Designing a minibinder against Cmr5

How does a small helical protein cover a surface that mixes nonpolar side chains with polar and charged ones? That is the problem posed by this site on Cmr5, a CRISPR type III-B/RAMP module-associated protein from Clostridia. Its helices present alanines, a methionine and a phenylalanine alongside asparagines and charges of both signs.

The target sequence, which may be one domain of the protein: MGAIHDEMSKEAYEMVRKAGINNSEFRSLARAFPSMLQVNGLGNAIAFLYAKKNDQNKKDKKNEKDVKNVHDILYKEIECWTWRTLEHQQEEQAQKSENPKLPLDLMERITKLDSTGYRIYTDEIMHLCLWIKRFAEGMIKAEK

The starting binder, 64 residues long: SKKERVKRRIKKLIRYLEDQGDPRNERSIRILKGFVRELDATDEYVDEIEQKLEFQQFMHGYKD

This is the structural model for those sequences.
């Protein structure tokens, strides 16, 4: 797997596996999300995940168990991937006004991007999410 | 059925956007009408169309 594909595809496989092979809601989100990015752009798509992940917090366990907030899962997957892979590109020059004790939240990073950074983030996130979609389609059963 | 509920929710949003009369909503209305056509053609994508509907609702500040 890793020998044939780049690190992104290997990580996307693990992301889908950790979301759960019975998590049909994650499958549905993963299949829809690239369209949200492509049609309405990075800011709107990530803001949607941000809003939806916070709406679920009130039922923090409603119950519990495997009730996972899929918008939070996807948000954190994108957040962690872009931190690891784009931090050197984005942070090389500047920690000028950023809080040094972060890892900075994804939404906070996106709101501070210039046009070049926005394009780089959009491309990286689109590629990651297309791998997530393909693995979700193959590994997770659709709800019936 | 879930398919019919999702379709009704889409049509409500379409009607809401049409009633605003804002030409900037034309693309969103076209997208939403496409979701209805896809639901009429197959049952296979109901759940991801529901996700896309929720995104459109978010984009327009609409609550069910």
């Amino acid at each position: 797997m890793g020998a044939i594909h780049d690190e992104m595809s290997k990580e996307a496989y693990e992301m889908v596996r950790k979301a759960g092979i019975n998590n049909s809601e994650f499958r549905s989100l993963a299949r829809a999300f690239p369209s949200m990015l492509q049609v309405n752009g990075l800011g709107n798509a990530i803001a949607f995940l941000y809003a939806k992940k916070n709406d679920q917090n009130k039922k923090d366990k409603k119950n519990e168990k495997d009730v996972k907030n899929v918008h939070d899962i996807l948000y954190k997957e994108i957040e962690c991937w872009t931190w690891r892979t784009l931090e050197h590109q984005q942070e090389e020059q500047a920690q000028k006004s950023e809080n040094p004790k972060l890892p900075l939240d994804l939404m906070e990073r996106i709101t501070k991007l210039d046009s070049t950074g926005y394009r780089i983030y959009t491309d990286e996130i689109m590629h990651l999410c297309l791998w997530i979609k393909r693995f979700a389609e193959g590994m997770i059963k659709a709800e019936k | 059925s879930k398919k019919e509920r999702v379709k009704r929710r889409i049509k409500k949003l379409i009607r809401y956007l049409e009633d605003q009369g804002d030409p900037r909503n034309e693309r969103s209305i076209r997208i939403l009408k496409g979701f209805v056509r896809e639901l009429d053609a197959t049952d296979e994508y109901v759940d991801e169309i529901e996700q896309k509907l929720e995104f459109q609702q978010f984009m327009h500040g609409y609550k069910d």

All structures and outcomes here are computed, and none has been confirmed by experiment. Each mutant is made from the best design so far, called the baseline, and compared with it. The starting binder meets the target mainly through its third helix.

1. I10V/Q51F is predicted to favor binding to the target. Binder Gln51, in helix 3, lies against target Ser28 and Leu29 and hydrogen-bonds to His71. Phe51 gives up that bond but also reaches target Glu25, while position 10, in helix 1, has no lasting contact either way. Elsewhere, binder Arg27 meets target Val39 and binder Gln56 hydrogen-bonds to target Asn40, but the salt bridges to target Glu143 and Lys52 disappear, as does the contact of binder Met59 with target Asn44. The ring may help by covering more surface, though neither replacement is tested alone. Both enter the baseline.

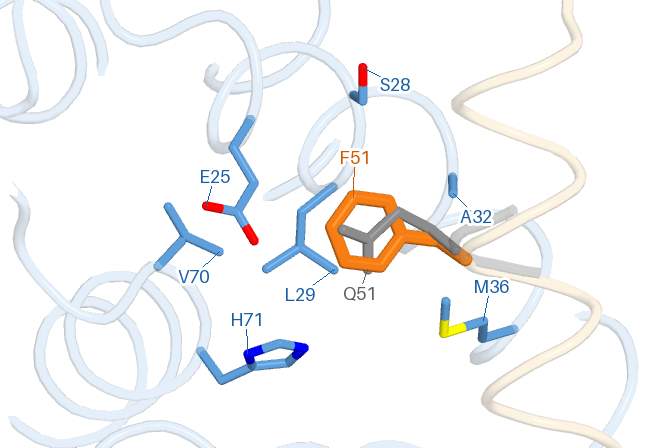
Q51F is shown with target Glu25, Ser28, Leu29 and His71, with the old side chain gray, the new one orange and target residues blue. Each close-up shows one of several predicted models, with close polar atoms joined by dashes; the text goes by what most predictions agree on, which may be fewer bonds.

2. The computed binding call for Y45R/F51L/K52E is a large loss. Binder Tyr45, in the loop before helix 3, rests against target Arg31, and arginine there puts two positive charges together. Leu51 trades target Glu25 for Ala32. Binder Lys52 lies against target Ala32, whereas Glu52 only grazes Ala32, Ser35 and Met36. Repulsion and looser packing are both plausible causes, and the baseline stays.

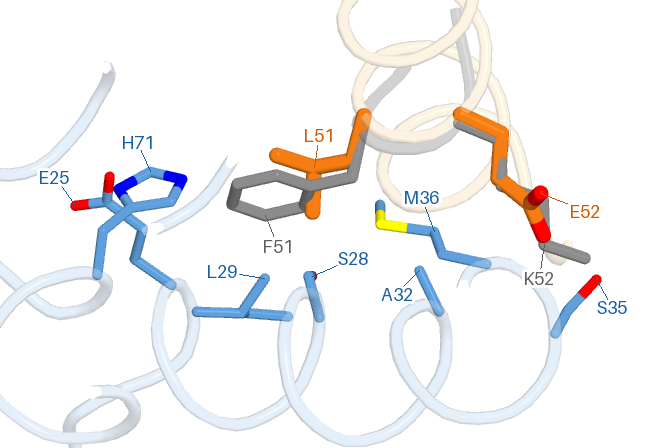
F51L and K52E are shown with target Glu25, Ser28, Leu29, Ala32, Ser35 and Met36.

3. The Y45F/F58Y mutant is predicted to bind less tightly than the baseline. Binder position 45 loses a hydroxyl but still touches target Arg31. Position 58, in helix 3, gains one and stays against target Ala47, Phe48 and Ala51. These unchanged contacts do not explain the loss, and neither replacement is kept.

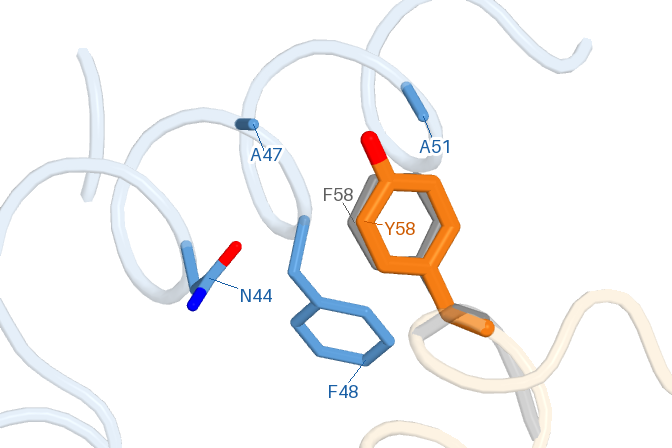
F58Y is shown with target Asn44, Ala47, Phe48 and Ala51.

4. D47G, early in the binder's third helix, favors binding in the prediction. Asp47 holds a negative charge near target Glu143, whereas glycine only brushes Glu143 and Ser28. Binder Lys2 regains its salt bridge with Glu143 and binder Met59 returns to target Asn44, although the packing against target Val39 and the hydrogen bond to Asn40 are lost. Relief of repulsion between the two carboxylates is the likely reason for the gain. Gly47 joins the baseline.

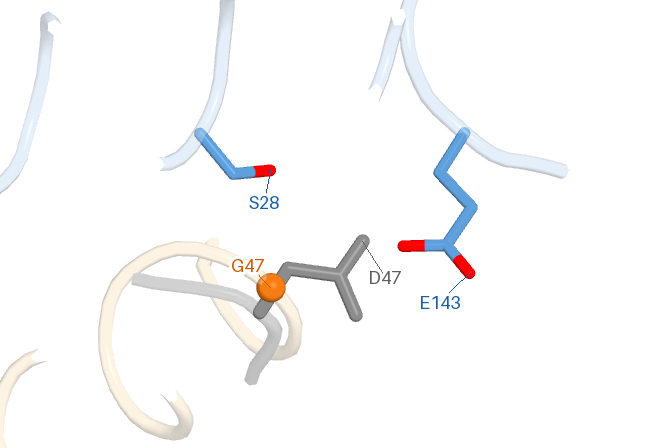
D47G is shown with target Ser28 and Glu143.

5. For K2Y/E44S/F55P, the predicted call is a large loss of binding. The mutant cannot be placed reliably on the target, so only the old contacts are informative. Binder Lys2, in helix 1, pairs with target Glu143, and the binder's loop residue Glu44 skims target Arg31. Binder Phe55, in helix 3, nestles among target Met36, Asn40, Asn44, Ala45 and Phe48. Proline removes that ring and tends to break helices, making it the leading suspect, though the loss of Lys2 may matter too. The mutant is dropped.

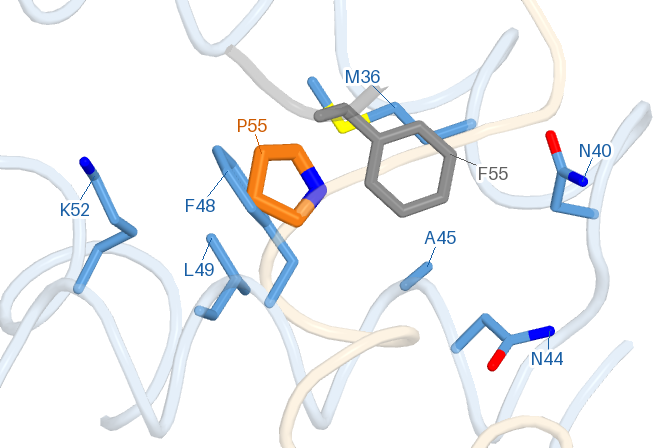
F55P, laid onto the earlier design's pose, is shown with target Met36, Asn40, Asn44, Ala45 and Phe48.

6. The E38Q mutant is expected to bind about as tightly as the baseline. Binder position 38, in helix 2, has no persistent target contact as acid or amide, so its charge probably matters little to the interface. Glu38 stays.

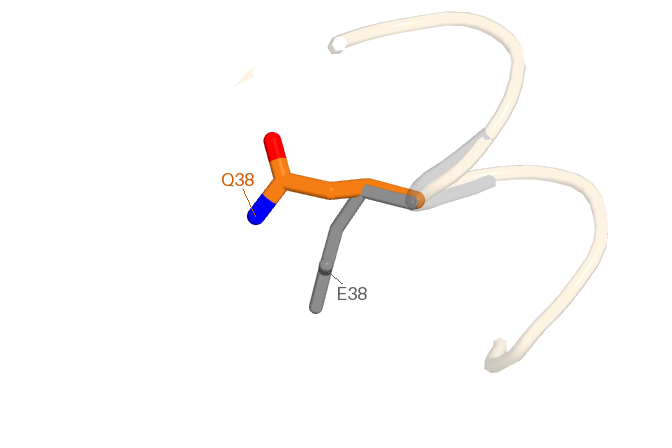
E38Q is shown, with no target residue near enough to draw.

7. R27K, in the binder's second helix, has a roughly neutral influence on predicted binding. Arginine and lysine each hydrogen-bond to the backbone of target Val39, so either positively charged donor seems to serve. The baseline is unchanged.

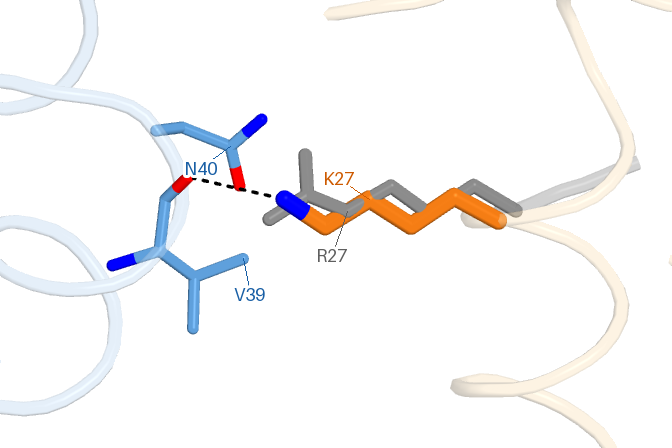
R27K is shown with target Val39 and Asn40.

8. The computed binding call for K11L is essentially no change. Neither lysine nor leucine at this position in binder helix 1 steadily touches the target, which probably explains why such different chemistry has so little effect. Lys11 remains.

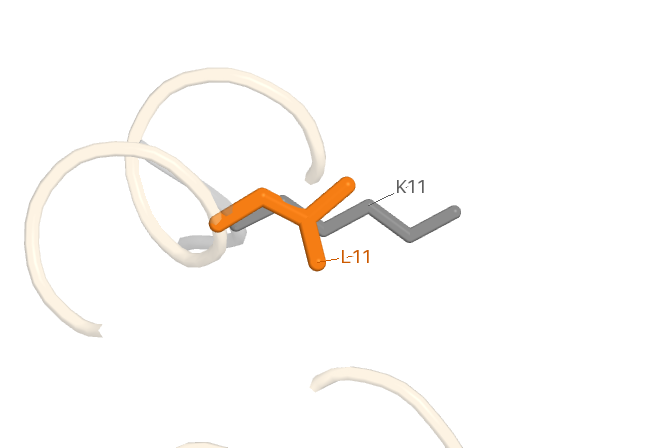
K11L is shown, with no target residue close enough to appear.

9. The complex with the F55Y/Q56E mutant is modelled as less tight than the baseline's. In binder helix 3, Tyr55 keeps target Asn40, Asn44 and Phe48 but loses Met36 and Ala45, and Glu56 gives up glutamine's light touch on Asn40. Binder Arg27 also loses its hydrogen bond, and binder Met59 leaves target Asn44. The added hydroxyl may fit poorly among the ring's nonpolar neighbors, but the new charge could contribute as well. Neither replacement is kept.

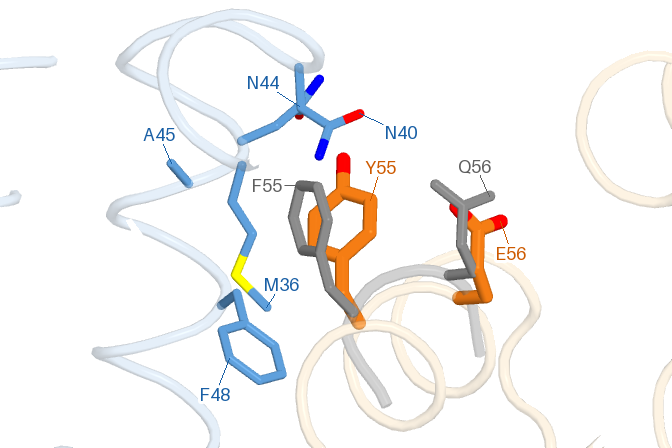
F55Y and Q56E are shown with target Met36, Asn40, Asn44, Ala45 and Phe48.

10. I31E/F51Q/F58E has little net influence on predicted binding. Binder Phe51 by now touches target Glu25, Ser28, Leu29, Val70 and His71, while glutamine keeps Ser28 and Leu29 and restores the hydrogen bond to His71. Binder Glu58 retains target Phe48 but loses Ala47 and Ala51. In helix 2, Glu31 lacks isoleucine's faint contact with target Val39, and binder Arg27 loses its bond there. Binder Glu54, however, regains its salt bridge with target Lys52. Polar gains may thus offset lost packing. The baseline stands.

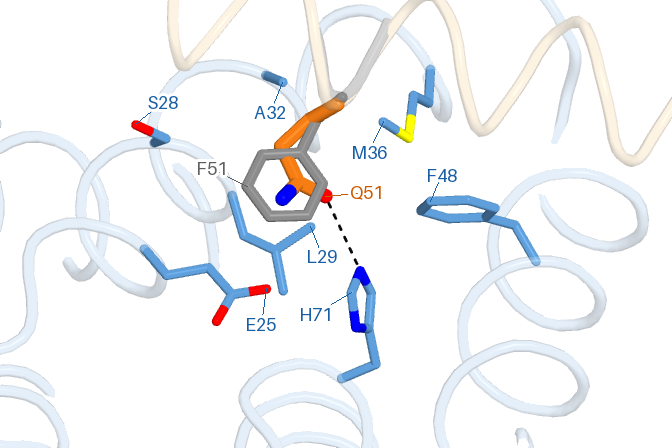
F51Q is shown with target Glu25, Ser28, Leu29 and His71.

11. The predicted binding call for G47P/E54R is a large loss. No dependable bound arrangement emerges for this pair of helix 3 replacements. In the baseline, binder Gly47 grazes target Ser28 and Glu143, and binder Glu54 lies against target Phe48. Proline may strain the backbone, and arginine may repel target Lys52, but their effects cannot be separated. Both are discarded.

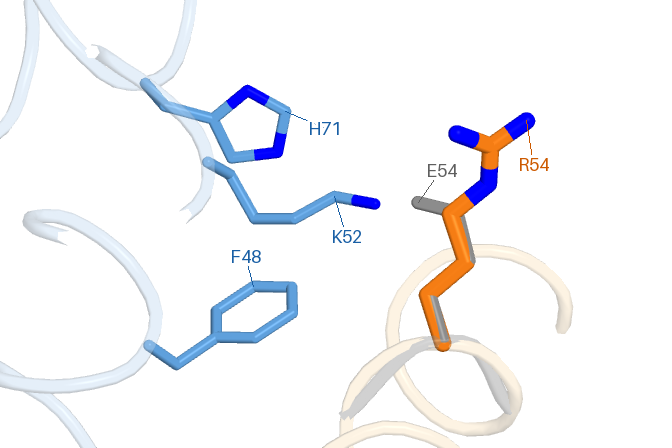
E54R, laid onto the earlier design's pose, is shown with target Phe48, Lys52 and His71.

12. The R27K/F35H/K52L mutant is predicted to bind more tightly than the baseline. Where binder Lys52 rests on target Ala32, Leu52 also reaches Met36. In helix 2, Lys27 now only brushes target Val39 instead of hydrogen-bonding to it, and position 35 has no stable contact before or after. Leucine suits its nonpolar neighbors and is the likeliest source of the gain, since R27K alone is neutral, but its effect is not isolated. All three are carried forward.

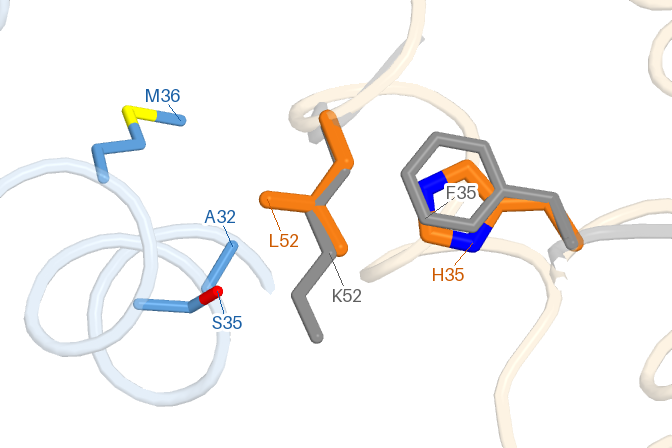
K52L and F35H are shown with target Ala32, Ser35 and Met36.

13. E48D, in binder helix 3, is about neutral for modelled binding. The shorter aspartate loses target Ala32 but keeps both the packing and the salt bridge with target Arg31, suggesting that glutamate's extra reach adds little. Glu48 stays.

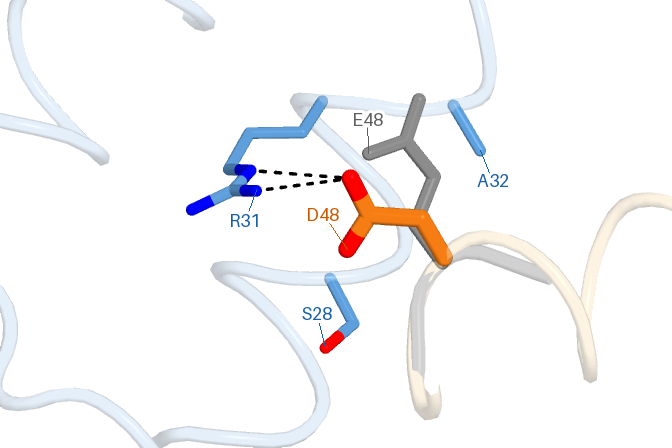
E48D is shown with target Ser28, Arg31 and Ala32.

14. For I31T/E48R, the computed call is a large loss of binding. The mutant's position on the target is too uncertain to read. In the baseline, binder Ile31 only skims target Val39, while binder Glu48 lies against target Arg31 and Ala32 and forms a salt bridge with the arginine. Reversing that charge probably turns attraction into repulsion, although threonine could also disturb the binder's fold. Neither is kept.

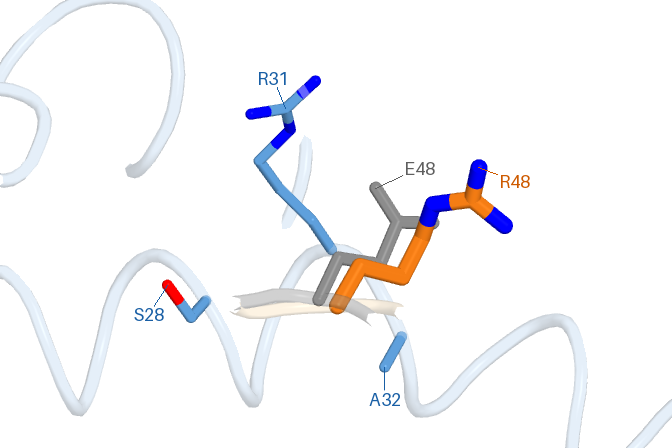
E48R, laid onto the earlier design's pose, is shown with target Ser28, Arg31 and Ala32.

15. The E48P mutant is expected to bind about as tightly as the baseline. Proline gives up the salt bridge and target Ala32 but sits against target Ser28 and Arg31, and binder Glu44 gains a backbone hydrogen bond with Arg31. The salt bridge therefore appears replaceable. Proline is often tolerated near the start of a helix, which may apply here. The baseline keeps Glu48.

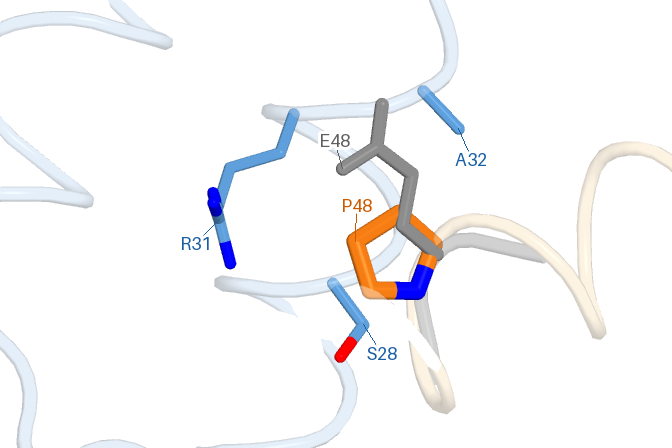
E48P is shown with target Ser28, Arg31 and Ala32.

16. F51L is predicted to disfavor binding to the target. Leucine keeps target Ser28 and Leu29 but no longer reaches Glu25, Val70 or His71. Binder Glu48 shifts from target Ala32 to Ser28, and binder Glu54 pairs with target Lys52, without making up the difference. Leucine seems to offer neither the ring's breadth nor glutamine's hydrogen bond. Phe51 remains.

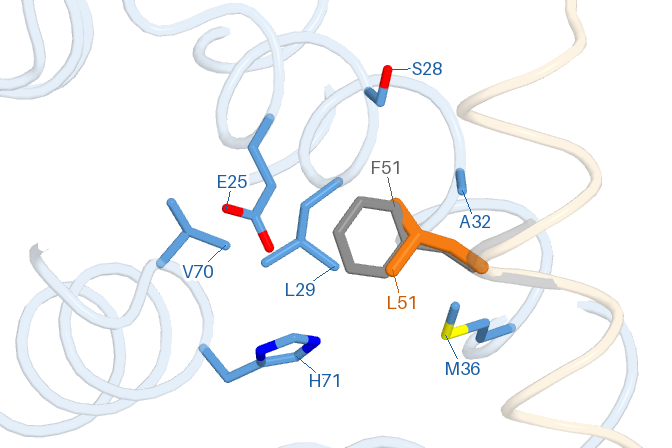
F51L is shown with target Glu25, Ser28, Leu29, Val70 and His71.

The best design is mutant 12, which carries I10V/R27K/F35H/D47G/Q51F/K52L relative to the start. Its predicted binding is far better than the starting binder's, and its interface is modelled with confidence.

Its sequence: SKKERVKRRVKKLIRYLEDQGDPRNEKSIRILKGHVRELDATDEYVGEIEFLLEFQQFMHGYKD

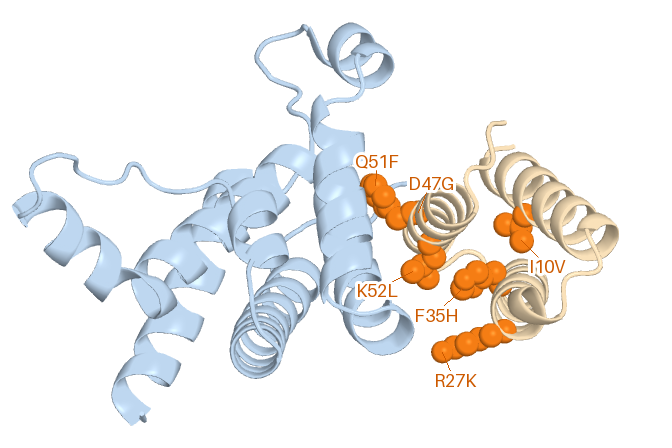
The whole final complex is shown with the target pale blue, the binder pale orange and the side chains that differ from the start as orange spheres.

Against this target, the predictions favor a largely nonpolar face on binder helix 3. Phe55 covers the patch around target Met36 and Phe48, binder Leu52 meets target Ala32 and Met36, and binder Met59 lies along target Asn40 and Asn44. Position 51 prefers phenylalanine to leucine, and binder Phe58 covers target Ala47, Phe48 and Ala51. Neither of these two rings appears indispensable, since a mutant with Gln51 and Glu58 holds level.

Around that face, the predictions favor avoiding like charges. Binder position 47 does better with glycine than aspartate near target Glu143, which pairs with binder Lys2. Beside target Arg31, the binder retains Tyr45 and accepts glutamate, aspartate or proline at 48. Best avoided are arginine at binder positions 45, 48 and 54, glutamate at 52, proline at 47, and proline or tyrosine at 55, though each of these warnings comes from a mutant with several replacements.